# A minibinder for a bacterial muconolactone isomerase domain-containing protein

Target sequence: MLFLVISSPNPQKPSEVKDQRRKYWPWAQDKLDKGLASSFYARTGRGAVAIFDVDSNEILHSLLNEWSEIVPAKFDIYPLLDSEAIKSFLGS

Starting binder: GLPLRSGEAISDEAIRRILRTAARQARRYIRELRRKRRANGGRLSAEEERLLRELRESRARYRAYLNS

The predicted pose of the binder on its target:
Amino acid sequence: MLFLVISSPNPQKPSEVKDQRRKYWPWAQDKLDKGLASSFYARTGRGAVAIFDVDSNEILHSLLNEWSEIVPAKFDIYPLLDSEAIKSFLGS
Amino acid sequence: GLPLRSGEAISDEAIRRILRTAARQARRYIRELRRKRRANGGRLSAEEERLLRELRESRARYRAYLNS
């Protein structure tokens, strides 16, 4: 299951942002190495975008809880369509 | 594992392009399911009804971002 997640961090002091960046990148790399995420991007200005590839909504929510512990933020979640799986289901 | 491609920037226009593509795909599948329902006496399976509902909800969320 693919999810586009847009992170909009809460307002924070520069010192808090520096500490969060130090913890965030190793965490993000671990998710890429495990195949739980396919990409992490920096947003122009502030925030991040990730694409997660996970087996369930429960795993996604666990990952976002972990992410929120490092970088408090609003998360917007967009399920992405797997066109081949949907075409197969519809019998096309 | 491979090095993280961190620091790669993604613009708001690139995010909007991804979501426009997803919205167009959802619309196509909604139309296909509605056509199948018409061809099948107004009926879909429980799984097809769930998929139709999920596609409509996802498309609404994509369009909400695009219209903000």
């Amino acid at each position: 299951m693919l999810f586009l997640v847009i992170s909009s961090p809460n307002p924070q002091k520069p010192s808090e942002v520096k500490d969060q960046r130090r913890k965030y990148w190793p965490w993000a790399q671990d998710k890429l190495d495990k195949g739980l995420a396919s990409s992490f991007y920096a947003r122009t200005g502030r925030g991040a975008v990730a694409i997660f590839d996970v087996d369930s909504n429960e795993i996604l929510h666990s990952l976002l809880n972990e992410w929120s512990e490092i970088v408090p933020a609003k998360f917007d979640i967009y399920p992405l369509l797997d066109s081949e799986a949907i075409k197969s289901f519809l019998g096309s | 594992g491979l090095p993280l491609r961190s620091g790669e920037a993604i613009s708001d226009e690139a995010i909007r392009r991804i979501l426009r593509t997803a919205a167009r795909q959802a619309r196509r599948y909604i139309r296909e399911l509605r056509r199948k329902r018409r061809a099948n006496g107004g009926r879909l399976s429980a799984e097809e009804e769930r998929l139709l509902r999920e596609l409509r909800e996802s498309r609404a969320r994509y369009r909400a971002y695009l219209n903000s």

Every structure and binding outcome described here was predicted by computation rather than measured.

## The helices and the N-terminal loop

Round 1 introduced A26→I in the binder's first helix, where alanine had grazed target L81. Predicted binding loosened, and the starting design remained the reference. The variant could not be placed reliably, but a branched side chain may have been too bulky here.

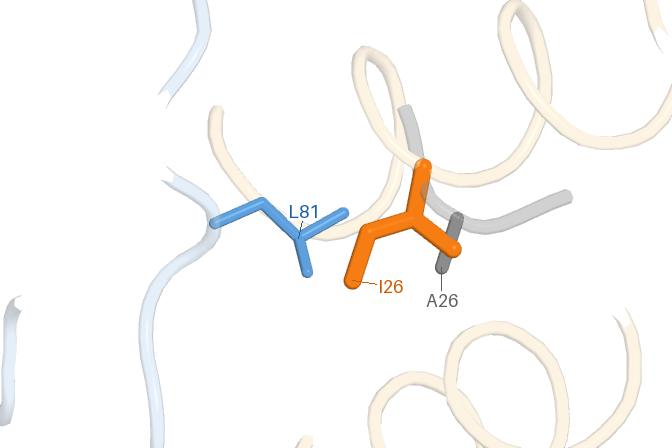
A26→I beside target L81, with the old side chain gray, the new one orange and the target's residues blue. Each close-up shows one of several predicted models, with close polar atoms joined by dashes; the text counts only contacts that most of the models share.

Round 2 paired L4→F in the binder's N-terminal loop with Y65→E in its second helix. The leucine had rested on target L32, the tyrosine on target I6 and Y78. According to the prediction, the pair made the binder worse at holding the target. No dependable pose emerged. A carboxylate probably suited that nonpolar patch poorly, though either mutation could have contributed.

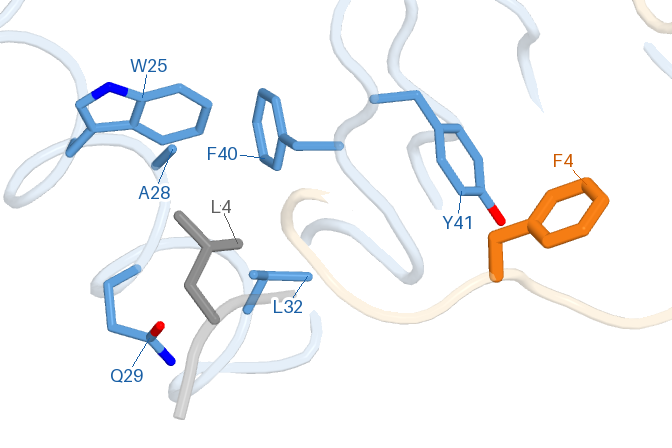
L4→F, overlaid on the reference pose, with target W25, A28, Q29, L32, F40 and Y41.

Round 3 combined I15→E and Y29→L in the first helix. I15 had touched target V49, while Y29 had lain against target S83, I86, K87 and L90 and hydrogen-bonded to the S83 backbone. The computed effect was strongly unfavorable. The binding geometry was uncertain, but charging one packing residue and shrinking another plausibly weakened two patches at once.

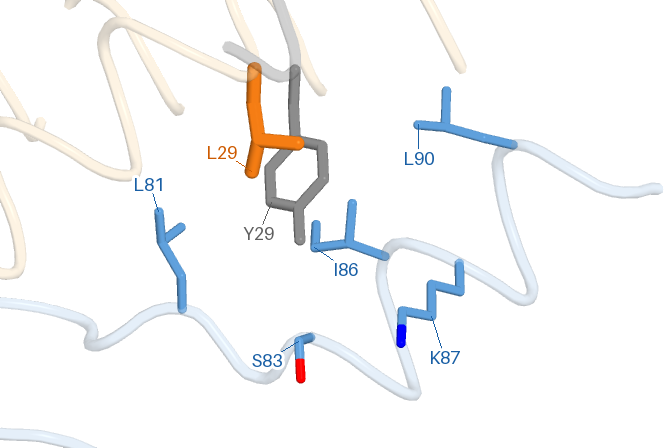
Y29→L with target L81, S83, I86, K87 and L90.

Round 4 made A9→R in the loop, where alanine had brushed target A42. This likely produced a tighter binder, which became the reference. Arginine only skimmed target A42 and T44, and binder Y62 lost its packing against target P79, so the contacts did not explain the gain.

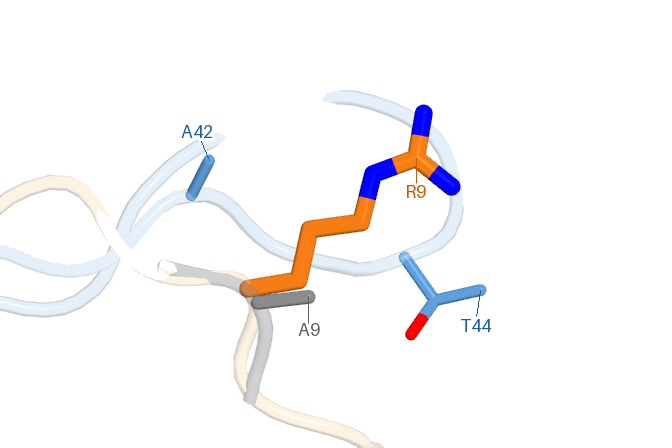
A9→R with target A42 and T44.

Round 5 joined S11→E in the loop to Y65→I. Serine had lightly touched target T44, and tyrosine had covered target I6 and Y78. With both introduced, modelled binding was much looser, and the reference stood. No reliable placement was found. Losing the aromatic ring may have mattered, as in round 2, but neither round isolated it.

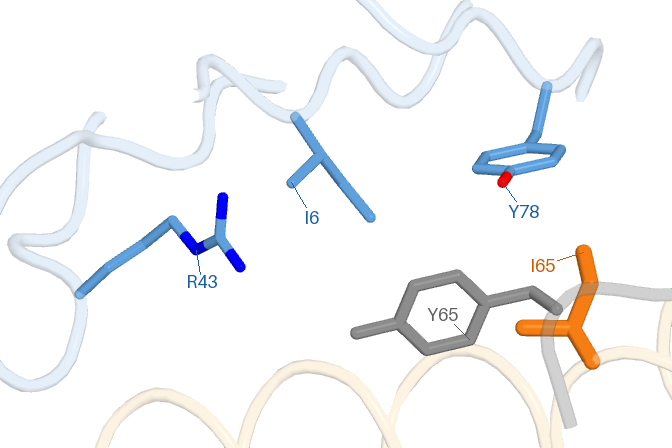
Y65→I with target I6, R43 and Y78.

Round 6 brought E8→D in the loop and Y29→F. E8 had shared a backbone hydrogen bond with target A42, and in this reference Y29 had contacted target L81, I86 and K87. The variant was predicted to hold the target better, and both mutations were carried forward. D8 kept the backbone bond, F29 met target S83, I86 and K87, and binder Y62 regained its packing on target P79. A ring without a hydroxyl may have suited this largely nonpolar surface, although D8 could have shared the credit.

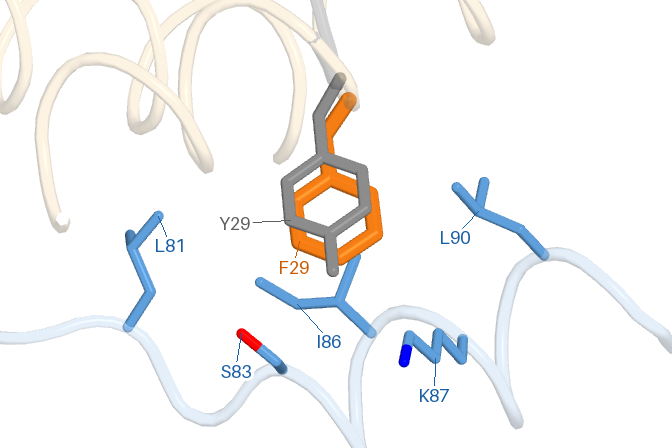
Y29→F with target L81, S83, I86, K87 and L90.

## Along the target's strands

Round 7 placed R5→P in the loop, where arginine had scarcely reached target F40. The computed effect was favorable, and this variant became the reference. P5 lay against target Y41 and hydrogen-bonded to it through the binder's backbone, while binder L2 and L4 gained contacts with target L80 and I51, respectively. Proline restricts backbone rotation and may have held the loop in a shape that fitted the strands.

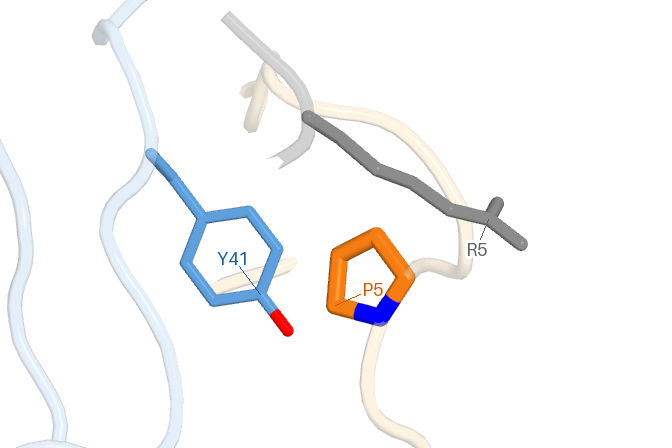
R5→P beside target Y41, with the earlier binder laid onto the new pose.

Round 8 combined I15→D in the first helix with L51→Y in the second. I15 had packed against target R43 and V49, and L51 against target I86 and F89. The result was likely a far looser binder than the reference. It had no trustworthy pose. Burying a charge at position 15 was a plausible cost, as in round 3, though the larger tyrosine might also have crowded its site.

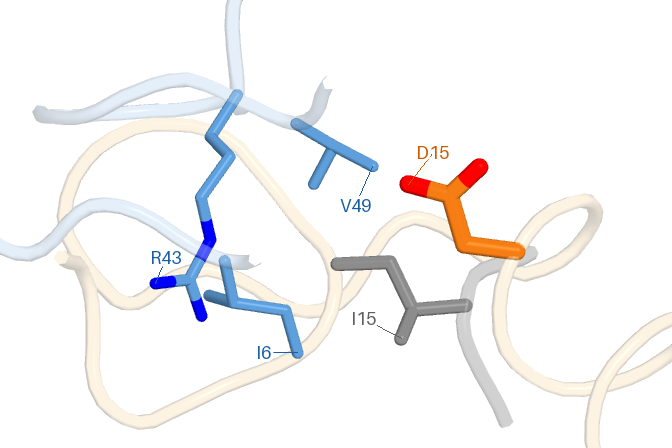
I15→D, overlaid on the reference pose, with target I6, R43 and V49.

Round 9 introduced I18→E in the first helix, where isoleucine had leaned on the target's L4. Predicted binding weakened. Glutamate found no steady partner, probably because a leucine surface offers nothing to a charge. Binder I15 gained a contact with target I6, but the loop lost its L2 and L4 packing and the P5 hydrogen bond.

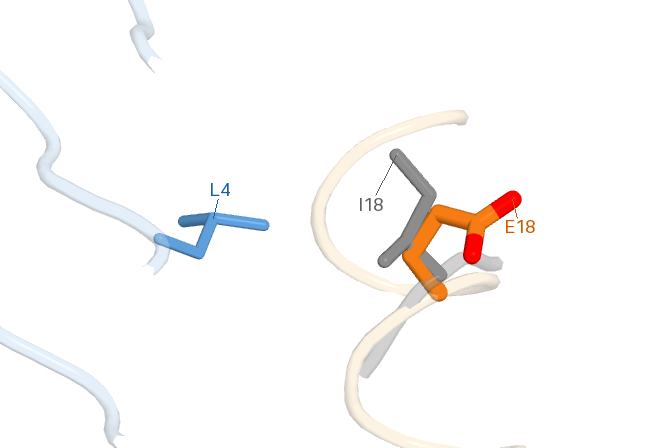
I18→E beside the target's L4.

## The target's C-terminal helix and the binder's loop

Round 10 paired F29→Y with R61→V in the second helix. F29 had contacted target S83, I86 and K87, while R61 had touched target P79 and hydrogen-bonded to the backbone of target I77. By prediction, the binder held the target about equally well, and the reference was retained. Y29 met target I86, K87 and L90, V61 met target Y78, and binder I15 lost contact with target R43. New packing may have balanced the lost bond.

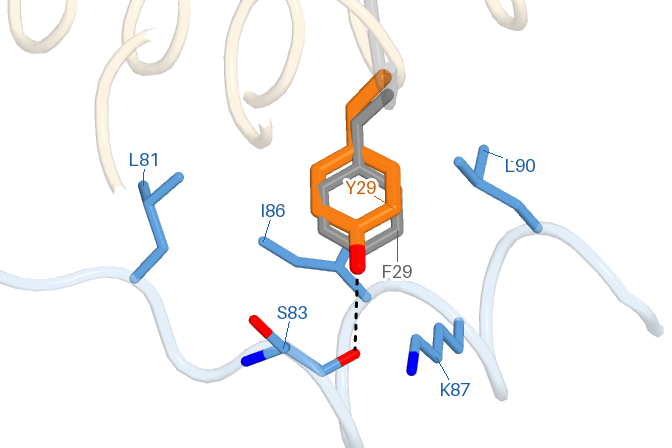
F29→Y with target L81, S83, I86, K87 and L90.

Round 11 tested the binder's L4→F alone, replacing a leucine that now rested on target I51. The modelled effect was unfavorable. Phenylalanine met target W25 instead, binder L2 left target L80, and P5 lost both interactions with target Y41. The larger ring apparently drew the loop out of position.

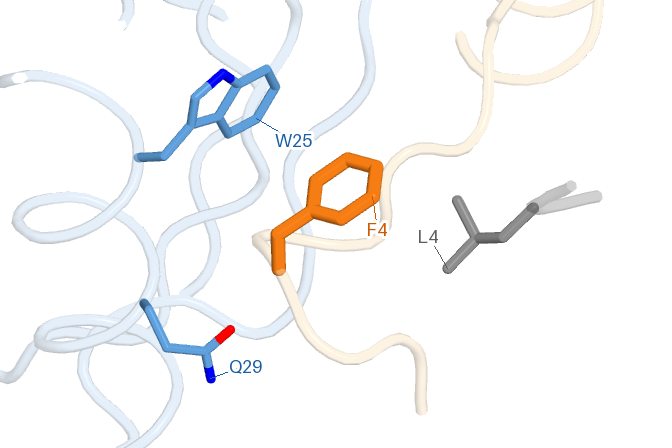
L4→F with target W25 and Q29, the earlier binder laid onto the new pose.

Round 12 isolated F29→Y, adding a hydroxyl to the ring that had touched target S83, I86 and K87. This likely gave a looser binder than the reference. Tyrosine contacted target L81, I86 and K87, and the binder's L2 and L4 packing and P5 hydrogen bond disappeared. The hydroxyl may have shifted the ring, a cost that R61→V perhaps offset in round 10.

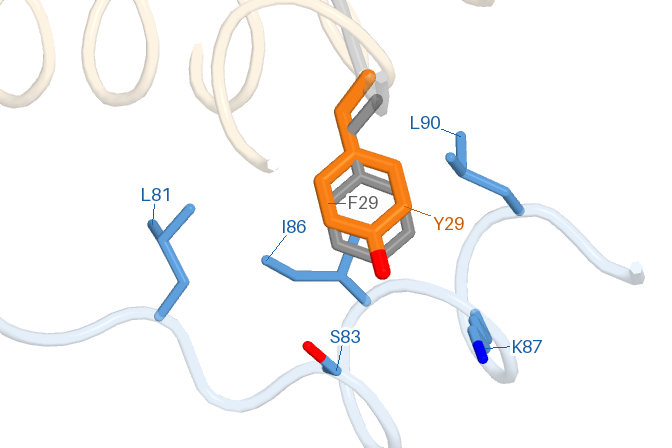
F29→Y among target L81, S83, I86, K87 and L90.

Round 13 made F29→G, removing the side chain from target S83, I86 and K87 altogether. Computed binding loosened. Glycine only grazed target L90, and binder L4 lost contact with target I51. Both the missing nonpolar surface and glycine's low helix propensity could have contributed.

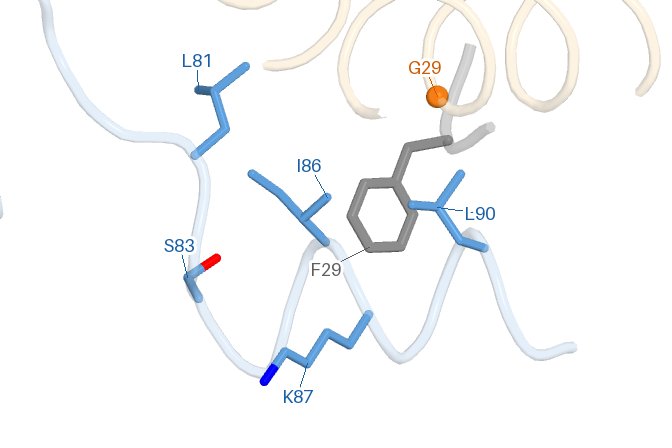
F29→G with target L81, S83, I86, K87 and L90.

Round 14 introduced the binder's L4→I, exchanging the leucine on target I51 for its isomer. The prediction was a poorer hold on the target. Isoleucine made no lasting contact, and binder L2 and P5 lost theirs, although D8 gained packing against target Y41. Together with round 11, this suggested that leucine's shape mattered beyond its hydrophobicity.

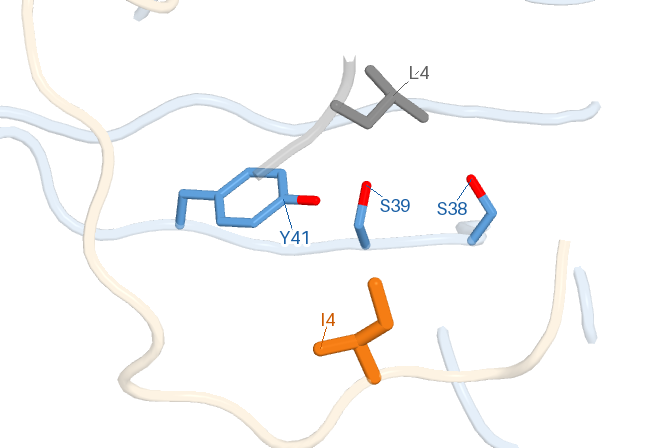
L4→I with target S38, S39 and Y41, the earlier binder laid onto the new pose.

## Around target Y41, A42 and R43

Round 15 made D12→E in the first helix, where aspartate had formed a salt bridge with target R43. The predicted effect was essentially neutral, leaving the reference unchanged. Glutamate kept the bridge, although binder I15 no longer touched target R43. With the charge preserved, the extra length seemed to be tolerated.

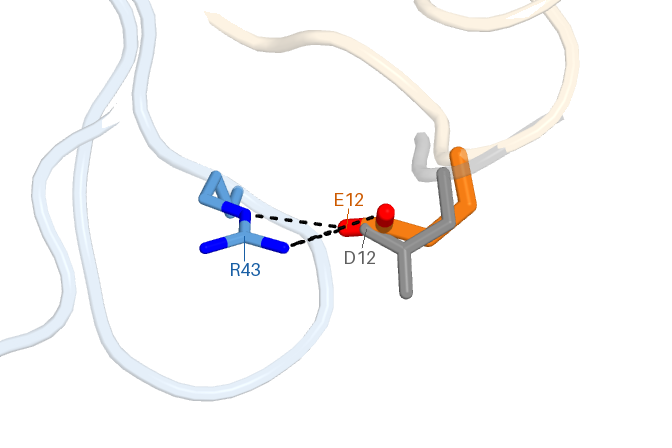
D12→E beside target R43.

Round 16 introduced G7→V in the loop, where glycine had made only slight contact with target Y41. The variant was likely a looser binder than the reference. Valine reached target W25 and A42, and binder D8 met target Y41, but the binder's L2 and L4 packing and P5 hydrogen bond were lost. Glycine may have allowed a loop conformation that valine could not adopt.

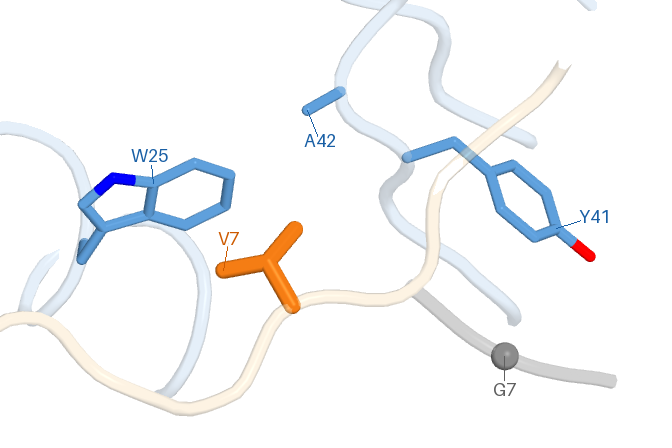
G7→V with target W25, Y41 and A42, the earlier binder laid onto the new pose.

## The interface as a whole

The best design was the reference from round 7, carrying R5→P, E8→D, A9→R and Y29→F. It was predicted to bind far better than the start, with a confidently modelled interface.

Its sequence: GLPLPSGDRISDEAIRRILRTAARQARRFIRELRRKRRANGGRLSAEEERLLRELRESRARYRAYLNS

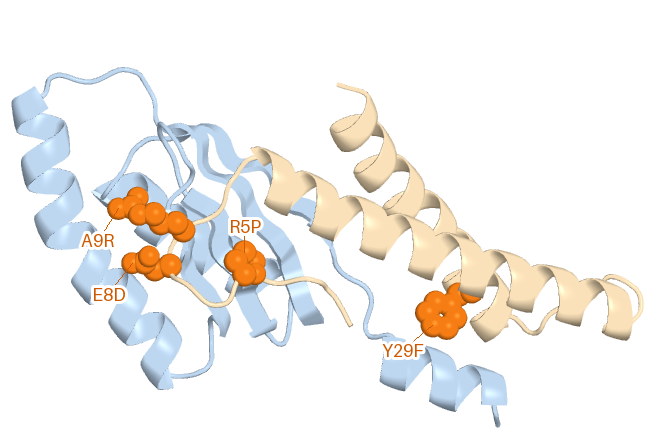
The whole complex, with the target pale blue, the binder pale orange and side chains that differ from the start as orange spheres.

The predictions favored a binder loop fitted closely to the target's strands, with leucine at position 4, proline at 5 and glycine at 7. Binder D8 and I10 supplied backbone hydrogen bonds to target A42, and I10 also to target T44. Arginine was preferred to alanine at 9 for unclear reasons, and either acidic residue served at 12, opposite target R43.

On the helices, the favored design set nonpolar I15, I18 and L19 against the target's strands, and phenylalanine at 29, with L33 and L51, against its C-terminal helix. Aromatic Y62 and Y65 covered target Y78. The evidence for positions 15, 51 and 65 came only from paired mutations, and that for 10, 19, 33 and 62 only from modelled contacts.

The predictions argued against acidic residues at nonpolar contacts, isoleucine in place of the small A26, removing or hydroxylating the ring at 29, and loop substitutions that gained a local contact at the expense of neighboring ones.